Student: What is the target?

Tutor: A bacterial protein containing the C-terminal domain of a UDP-glucose/GDP-mannose dehydrogenase. The site spans several helices and loops, including both ends of the chain shown. Every structure and binding outcome we discuss is computed rather than measured.

Student: The target sequence is: MILSGRRINDGMGAYVAGQLVKQMIKQCIQVQAARVLLMGLTFKENCPDLRNTRVVDIIHELADFNVTVDVFDPHADKDEALLAYGIQPLDQPEEGVYDAVILAVCHREFHDLGIARIRSWGKAEHVLYDLKYMLGNGDADLRL

The starting design, a 94-residue minibinder, is: GLSPNGWPSKEEQLRMFAADIERANEREGISARELYLKLAAVLLMVYGTEEEVERAIRELGQRSPAIRRFFELVAAGRLPSPQQFRDFREALEQ

Folding the sequences together gives this model.
Amino acid sequence: MILSGRRINDGMGAYVAGQLVKQMIKQCIQVQAARVLLMGLTFKENCPDLRNTRVVDIIHELADFNVTVDVFDPHADKDEALLAYGIQPLDQPEEGVYDAVILAVCHREFHDLGIARIRSWGKAEHVLYDLKYMLGNGDADLRL
Amino acid sequence: GLSPNGWPSKEEQLRMFAADIERANEREGISARELYLKLAAVLLMVYGTEEEVERAIRELGQRSPAIRRFFELVAAGRLPSPQQFRDFREALEQ
């Protein structure tokens, strides 16, 4: 196995999606037809750049599990996201509807919301998945 | 430390990861394959591009023999010893 950049990139989306699905199963959350909120679409934090974002790989892998992914990213231009990826980011997530919430990009706006607000979008039983170690120990249900 | 956006810095993110995998290995065990996948995914998510990941691996390894050794073992598909997990975490905390 190689930690070179080329080999690292080959399976990241599949690994991330697979870990979410396993955790949902452990928490007795139905994966088929689940709704997932993905927080962040841009390539990096606090920036509107959508080119080469890794996040779309995760979305594609989850679609293979028949999981619906809604995207929330206040920096992502809606027209650009639609043209480049066929994605229509939400203006505002709905409370209490998601089976999982994935925190993928470290936007300041997400920090300012706080964990309680982020979790409010999840159903009573949901997975909060912290992809970048942005939250403290015990705050998320799953970390990479 | 915190980044300008209020979130943990890239190094703090990696420190938290190192503590997490040390704890996971101690409590439950982790396979060499799972450790490789976790490390690769975290590095890509934290540093962004494959080129930035390669630079980070090189720079961190130059800073500490313990970090370099940890990366080498994981890349070779070998499971580090409990001491090597601890040395990795401690080196990142310096």
């Amino acid at each position: 196995m190689i930690l070179s950049g080329r080999r690292i990139n080959d399976g990241m989306g599949a690994y991330v999606a697979g870990q979410l699905v396993k955790q949902m199963i452990k928490q007795c959350i139905q994966v088929q037809a689940a709704r997932v909120l993905l927080m962040g679409l841009t390539f990096k934090e606090n920036c509107p750049d959508l080119r080469n974002t890794r996040v779309v790989d995760i979305i594609h892998e989850l679609a293979d599990f028949n999981v619906t992914v809604d995207v929330f990213d206040p920096h992502a231009d809606k027209d650009e996201a639609l043209l480049a990826y066929g994605i229509q980011p939400l203006d505002q997530p709905e409370e209490g509807v998601y089976d999982a919430v994935i925190l993928a990009v470290c936007h300041r706006e997400f920090h300012d919301l706080g964990i309680a607000r982020i979790r409010s979008w999840g159903k009573a039983e949901h997975v909060l998945y912290d992809l970048k170690y942005m939250l403290g120990n015990g705050d998320a249900d799953l970390r990479l | 430390g915190l980044s300008p956006n209020g979130w943990p810095s890239k190094e703090e993110q990696l420190r938290m990861f190192a503590a997490d995998i040390e704890r996971a290995n101690e409590r439950e065990g982790i396979s060499a394959r799972e450790l490789y996948l976790k490390l690769a995914a975290v590095l890509l998510m934290v540093y962004g591009t494959e080129e930035e990941v390669e630079r980070a691996i090189r720079e961190l390894g130059q800073r500490s023999p313990a970090i370099r050794r940890f990366f080498e073992l994981v890349a070779a598909g070998r499971l580090p010893s409990p001491q090597q997990f601890r040395d990795f975490r401690e080196a990142l905390e310096q």

Every replacement is in the binder. Phe17, in helix 1, rests against target Tyr133. How does p.Phe17His alter predicted recognition?

Tutor: It worsens. Histidine still meets Tyr133 and hydrogen-bonds to it and to the target's Leu144 backbone. Those bonds probably cannot repay the loss of a larger, greasier ring.

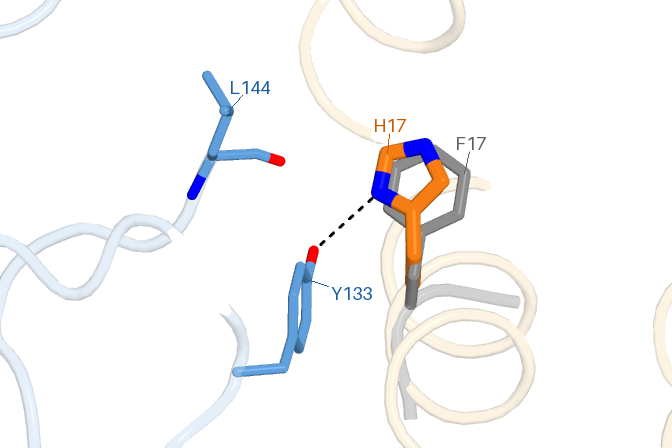
p.Phe17His beside target Tyr133 and Leu144, with the old side chain gray, the new one orange and target residues blue. These views use one predicted model apiece and draw its polar contacts as dashes; some don't hold up in repeat predictions, and the text doesn't count them.

Student: Glu54, in helix 3, has no lasting target contact. Does p.Glu54Ile leave predicted binding unchanged?

Tutor: Yes, essentially. Isoleucine finds no steady partner either, which probably explains it.

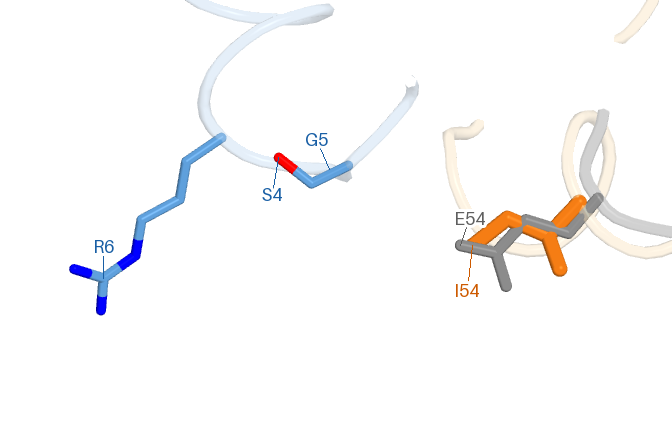
p.Glu54Ile with target Ser4, Gly5 and Arg6.

Student: Met45, in helix 2, touches target Met12, Leu131 and Lys132. Suppose I say p.Met45Gln would impair recognition. True?

Tutor: True, and the predicted loss is large. The new residue gains a backbone hydrogen bond to Lys132 and reaches target Leu144, but leaves Met12 and Leu131. A polar amide seems ill suited to this oily patch.

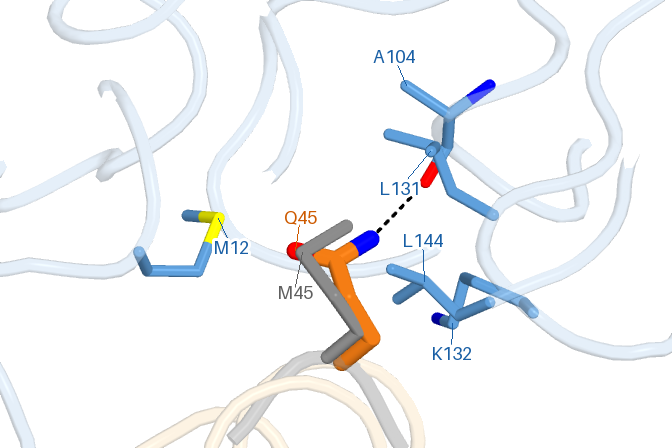
p.Met45Gln with target Met12, Leu131, Lys132 and Leu144.

Student: Trp7, in the N-terminal loop, lies against target Cys106, Phe110, His111, Met134 and Leu135, and hydrogen-bonds to the backbone of Cys106 and His107. Does p.Trp7Lys reduce predicted affinity?

Tutor: Yes. Lysine keeps Cys106 and forms a salt bridge with target Glu45, but gives up the rest. A charge pair apparently cannot replace the broad indole ring.

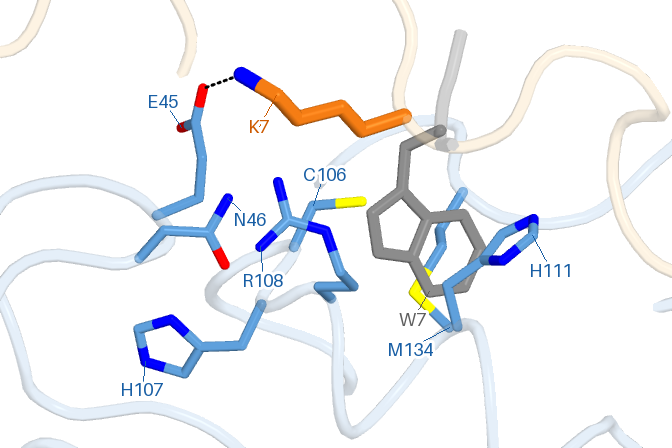
p.Trp7Lys with target Glu45, Cys106, His107, His111 and Met134.

Student: Back to Met45 and its nonpolar neighbours. Where does the p.Met45Leu variant stand relative to the working design?

Tutor: About level in predicted binding. Leucine keeps target Met12 and Leu131, which glutamine loses, suggesting that hydrophobic character matters more here than methionine itself.

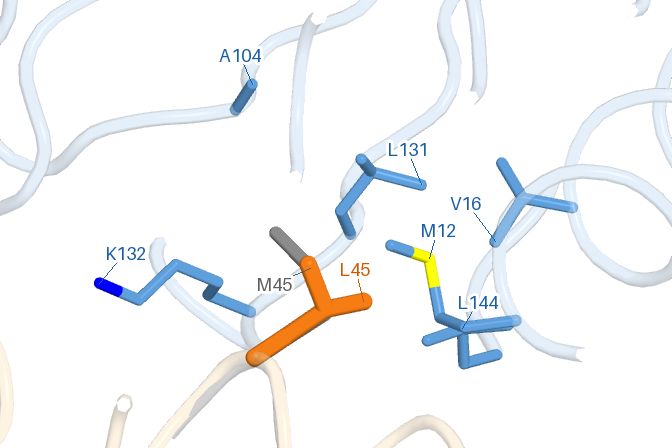
p.Met45Leu with target Met12, Leu131 and Lys132.

Student: Gly48, in the loop after helix 2, only grazes target Arg54. How does p.Gly48Arg alter recognition?

Tutor: The prediction hardly moves. Arginine leans on target Phe43 but brings its positive charge near target Lys132, so gain and repulsion may cancel.

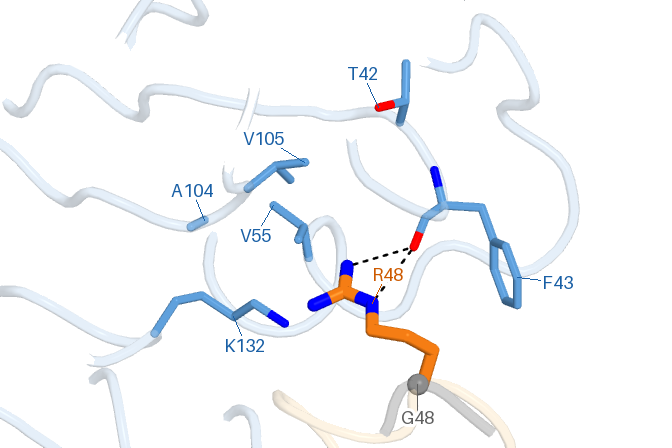
p.Gly48Arg with target Phe43 and Lys132.

Student: Phe71, in helix 4, contacts target Leu3. Does p.Phe71Trp leave computed binding unchanged?

Tutor: Yes, roughly. The bigger ring only brushes Leu3, so this contact probably contributes little.

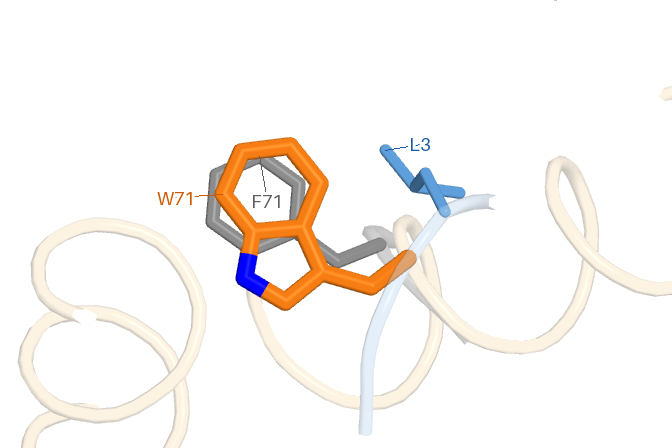
p.Phe71Trp with target Leu3.

Student: Asn5, in the N-terminal loop, hydrogen-bonds to the target's Cys106 backbone and touches Arg108. Is it true that p.Asn5Phe would impair recognition?

Tutor: No, predicted recognition stays steady. Phenylalanine holds no regular target contact, so asparagine's interactions look dispensable by themselves.

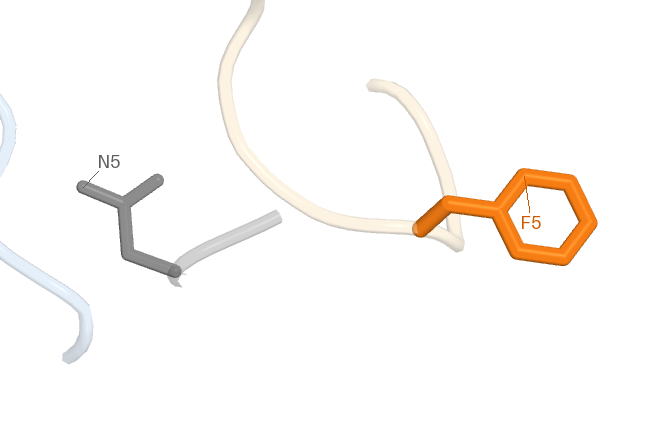
p.Asn5Phe, with the old binder laid onto the new pose and no target residue close enough to draw.

Student: Met16, in helix 1, sits against target Tyr133. Does p.Met16Arg reduce predicted affinity?

Tutor: No, it raises it, and this variant becomes the working design, the first to displace the start. Arginine keeps the contact and hydrogen-bonds to the backbone of target Tyr133, Met134 and Leu135. Its guanidinium group suits backbone carbonyls, which likely explains the gain. Meanwhile, binder Gln13 loses its hydrogen bond to target Lys132.

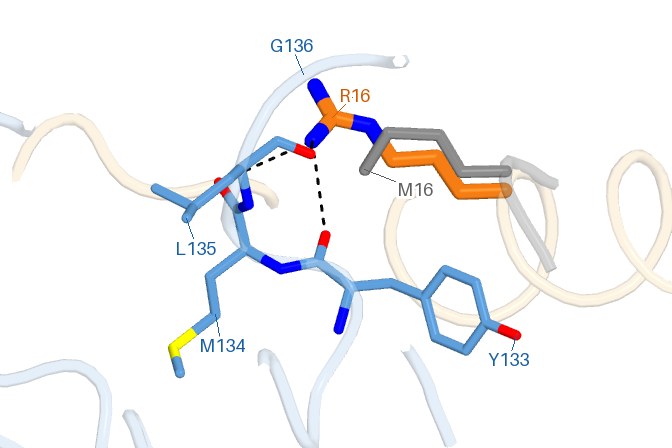
p.Met16Arg with target Tyr133, Met134 and Leu135.

Student: Leu37, in helix 2, meets target Tyr15. Where does p.Leu37Gln stand against the new working design?

Tutor: The models put it level. Glutamine also lies along Tyr15, so this contact seems to tolerate a polar tip.

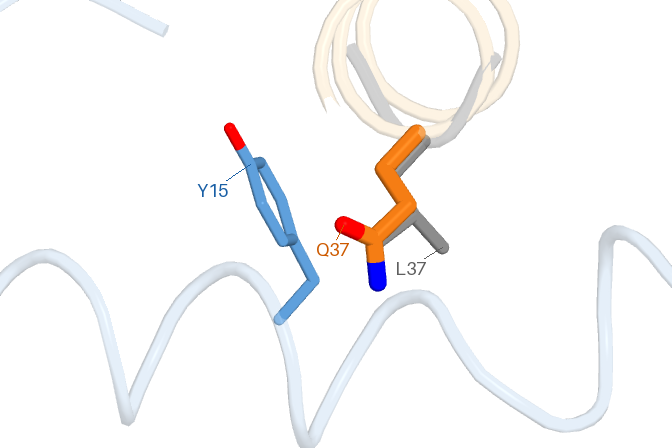
p.Leu37Gln with target Tyr15.

Student: Gln13, in helix 1, now simply rests on target Lys132. How does p.Gln13Phe alter recognition?

Tutor: It is predicted to worsen sharply. The ring touches Lys132 and target Tyr133, but binder Asn5 loses its contacts and Trp7 its hydrogen bond to target His107. A poor fit here may unsettle the binder's N-terminal loop.

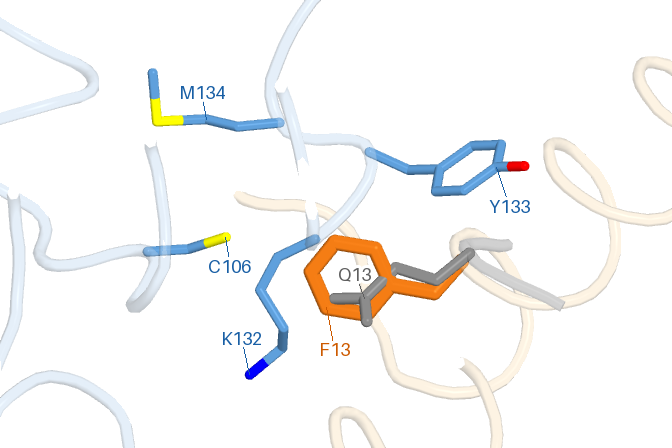
p.Gln13Phe with target Cys106, Lys132, Tyr133 and Met134.

Student: Val42, in helix 2, touches target Leu144. Does p.Val42Phe leave binding unchanged?

Tutor: No, predicted binding goes up, and the working design now carries this alongside Arg16. Phenylalanine meets target Tyr133 instead. Binder Gln13 regains its hydrogen bond to target Lys132, Met45 adds a backbone one while leaving target Leu131, and Val46 reaches Lys132 too. The larger ring plausibly seats the binder more snugly against this loop.

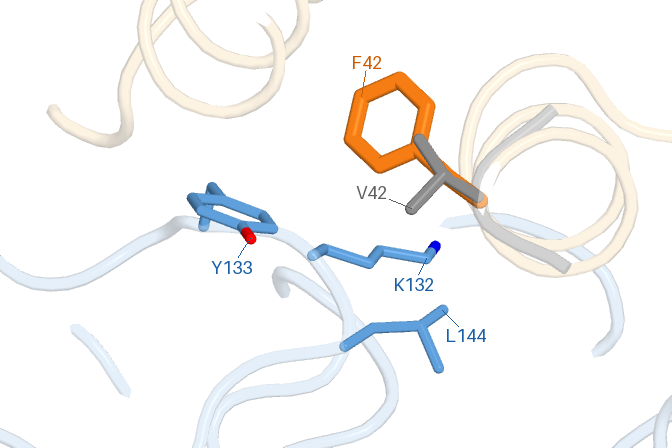
p.Val42Phe with target Lys132, Tyr133 and Leu144.

Student: Ala75, in helix 4, contacts target Leu3. I propose that p.Ala75Glu would impair recognition. True?

Tutor: Not true; it holds steady in the models. Glutamate reaches target Met1 and Ile2 and hydrogen-bonds to their backbone, while binder Glu54 loses a bond it now makes to target Ser4. Bonds to a potentially mobile chain end may be worth little.

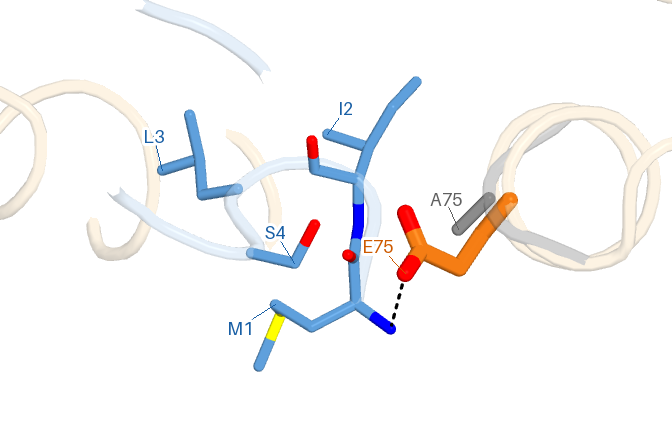
p.Ala75Glu with target Met1, Ile2, Leu3 and Ser4.

Student: Val46, in helix 2, leans on target Lys132. Does p.Val46Ile reduce expected affinity?

Tutor: No, it leaves it much as it is. Isoleucine makes the same contact, and its extra carbon seems to add little.

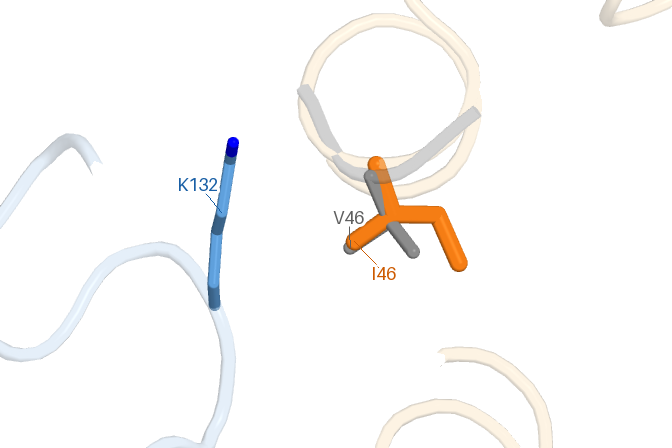
p.Val46Ile with target Lys132.

Student: Gln13 now both touches target Lys132 and hydrogen-bonds to its backbone. Where does p.Gln13Asp stand?

Tutor: Far behind the working design in predicted binding. Aspartate trades Lys132 for target Tyr133, and binder Asn5 and Gly6 lose their hold on the target. Phenylalanine also disturbs that loop, so glutamine's length and neutral amide may help position it. The Lys132 bond cannot be the whole explanation, since the Arg16 variant improves without it.

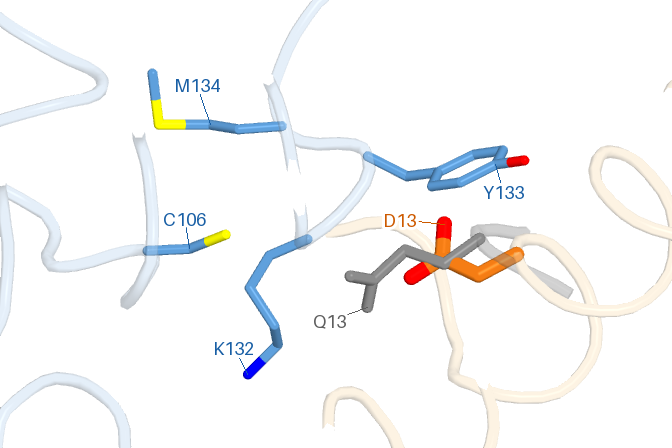
p.Gln13Asp with target Cys106, Lys132, Tyr133 and Met134.

Student: Tyr36, in helix 2, covers target Leu3 and hydrogen-bonds to the Ile2 backbone. How does p.Tyr36Met alter recognition?

Tutor: Predicted recognition is about the same. Methionine loses the bond and merely skims Leu3, again suggesting that individual contacts with the target's N-terminus count for little.

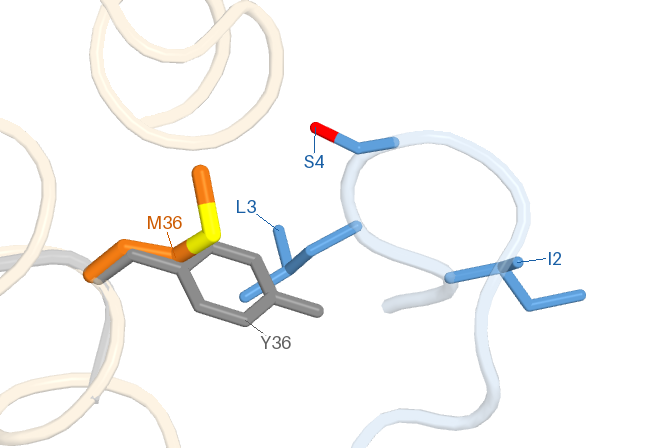
p.Tyr36Met with target Ile2, Leu3 and Ser4.

Student: Which design is best overall?

Tutor: The one carrying p.Met16Arg + p.Val42Phe, predicted to bind better than the start, with a confidently modelled interface. Its sequence is: GLSPNGWPSKEEQLRRFAADIERANEREGISARELYLKLAAFLLMVYGTEEEVERAIRELGQRSPAIRRFFELVAAGRLPSPQQFRDFREALEQ

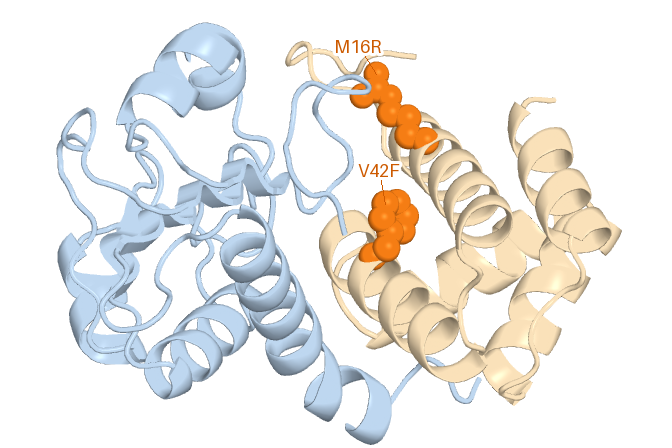
The final complex, with the target pale blue, the binder pale orange and side chains that differ from the start as orange spheres.

Student: What does this target want from a binder?

Tutor: The predictions favor a close fit around the target loop from Leu131 to Leu135. On the binder, that means Arg16 donating hydrogen bonds to the loop's backbone, Phe17 and Phe42 against target Tyr133, and Gln13 beside target Lys132. They also favor tryptophan at binder position 7, among target Cys106, Phe110 and Met134, and methionine or leucine at 45, against target Met12.

Binder positions 5, 36, 37, 46, 48, 54, 71 and 75 each tolerate the replacement tried, without predicted gain. The models argue against phenylalanine or aspartate at 13 and glutamine at 45 most strongly, and also against lysine at 7 and histidine at 17: new polar contacts do not appear to compensate for lost hydrophobic ones at this interface's core.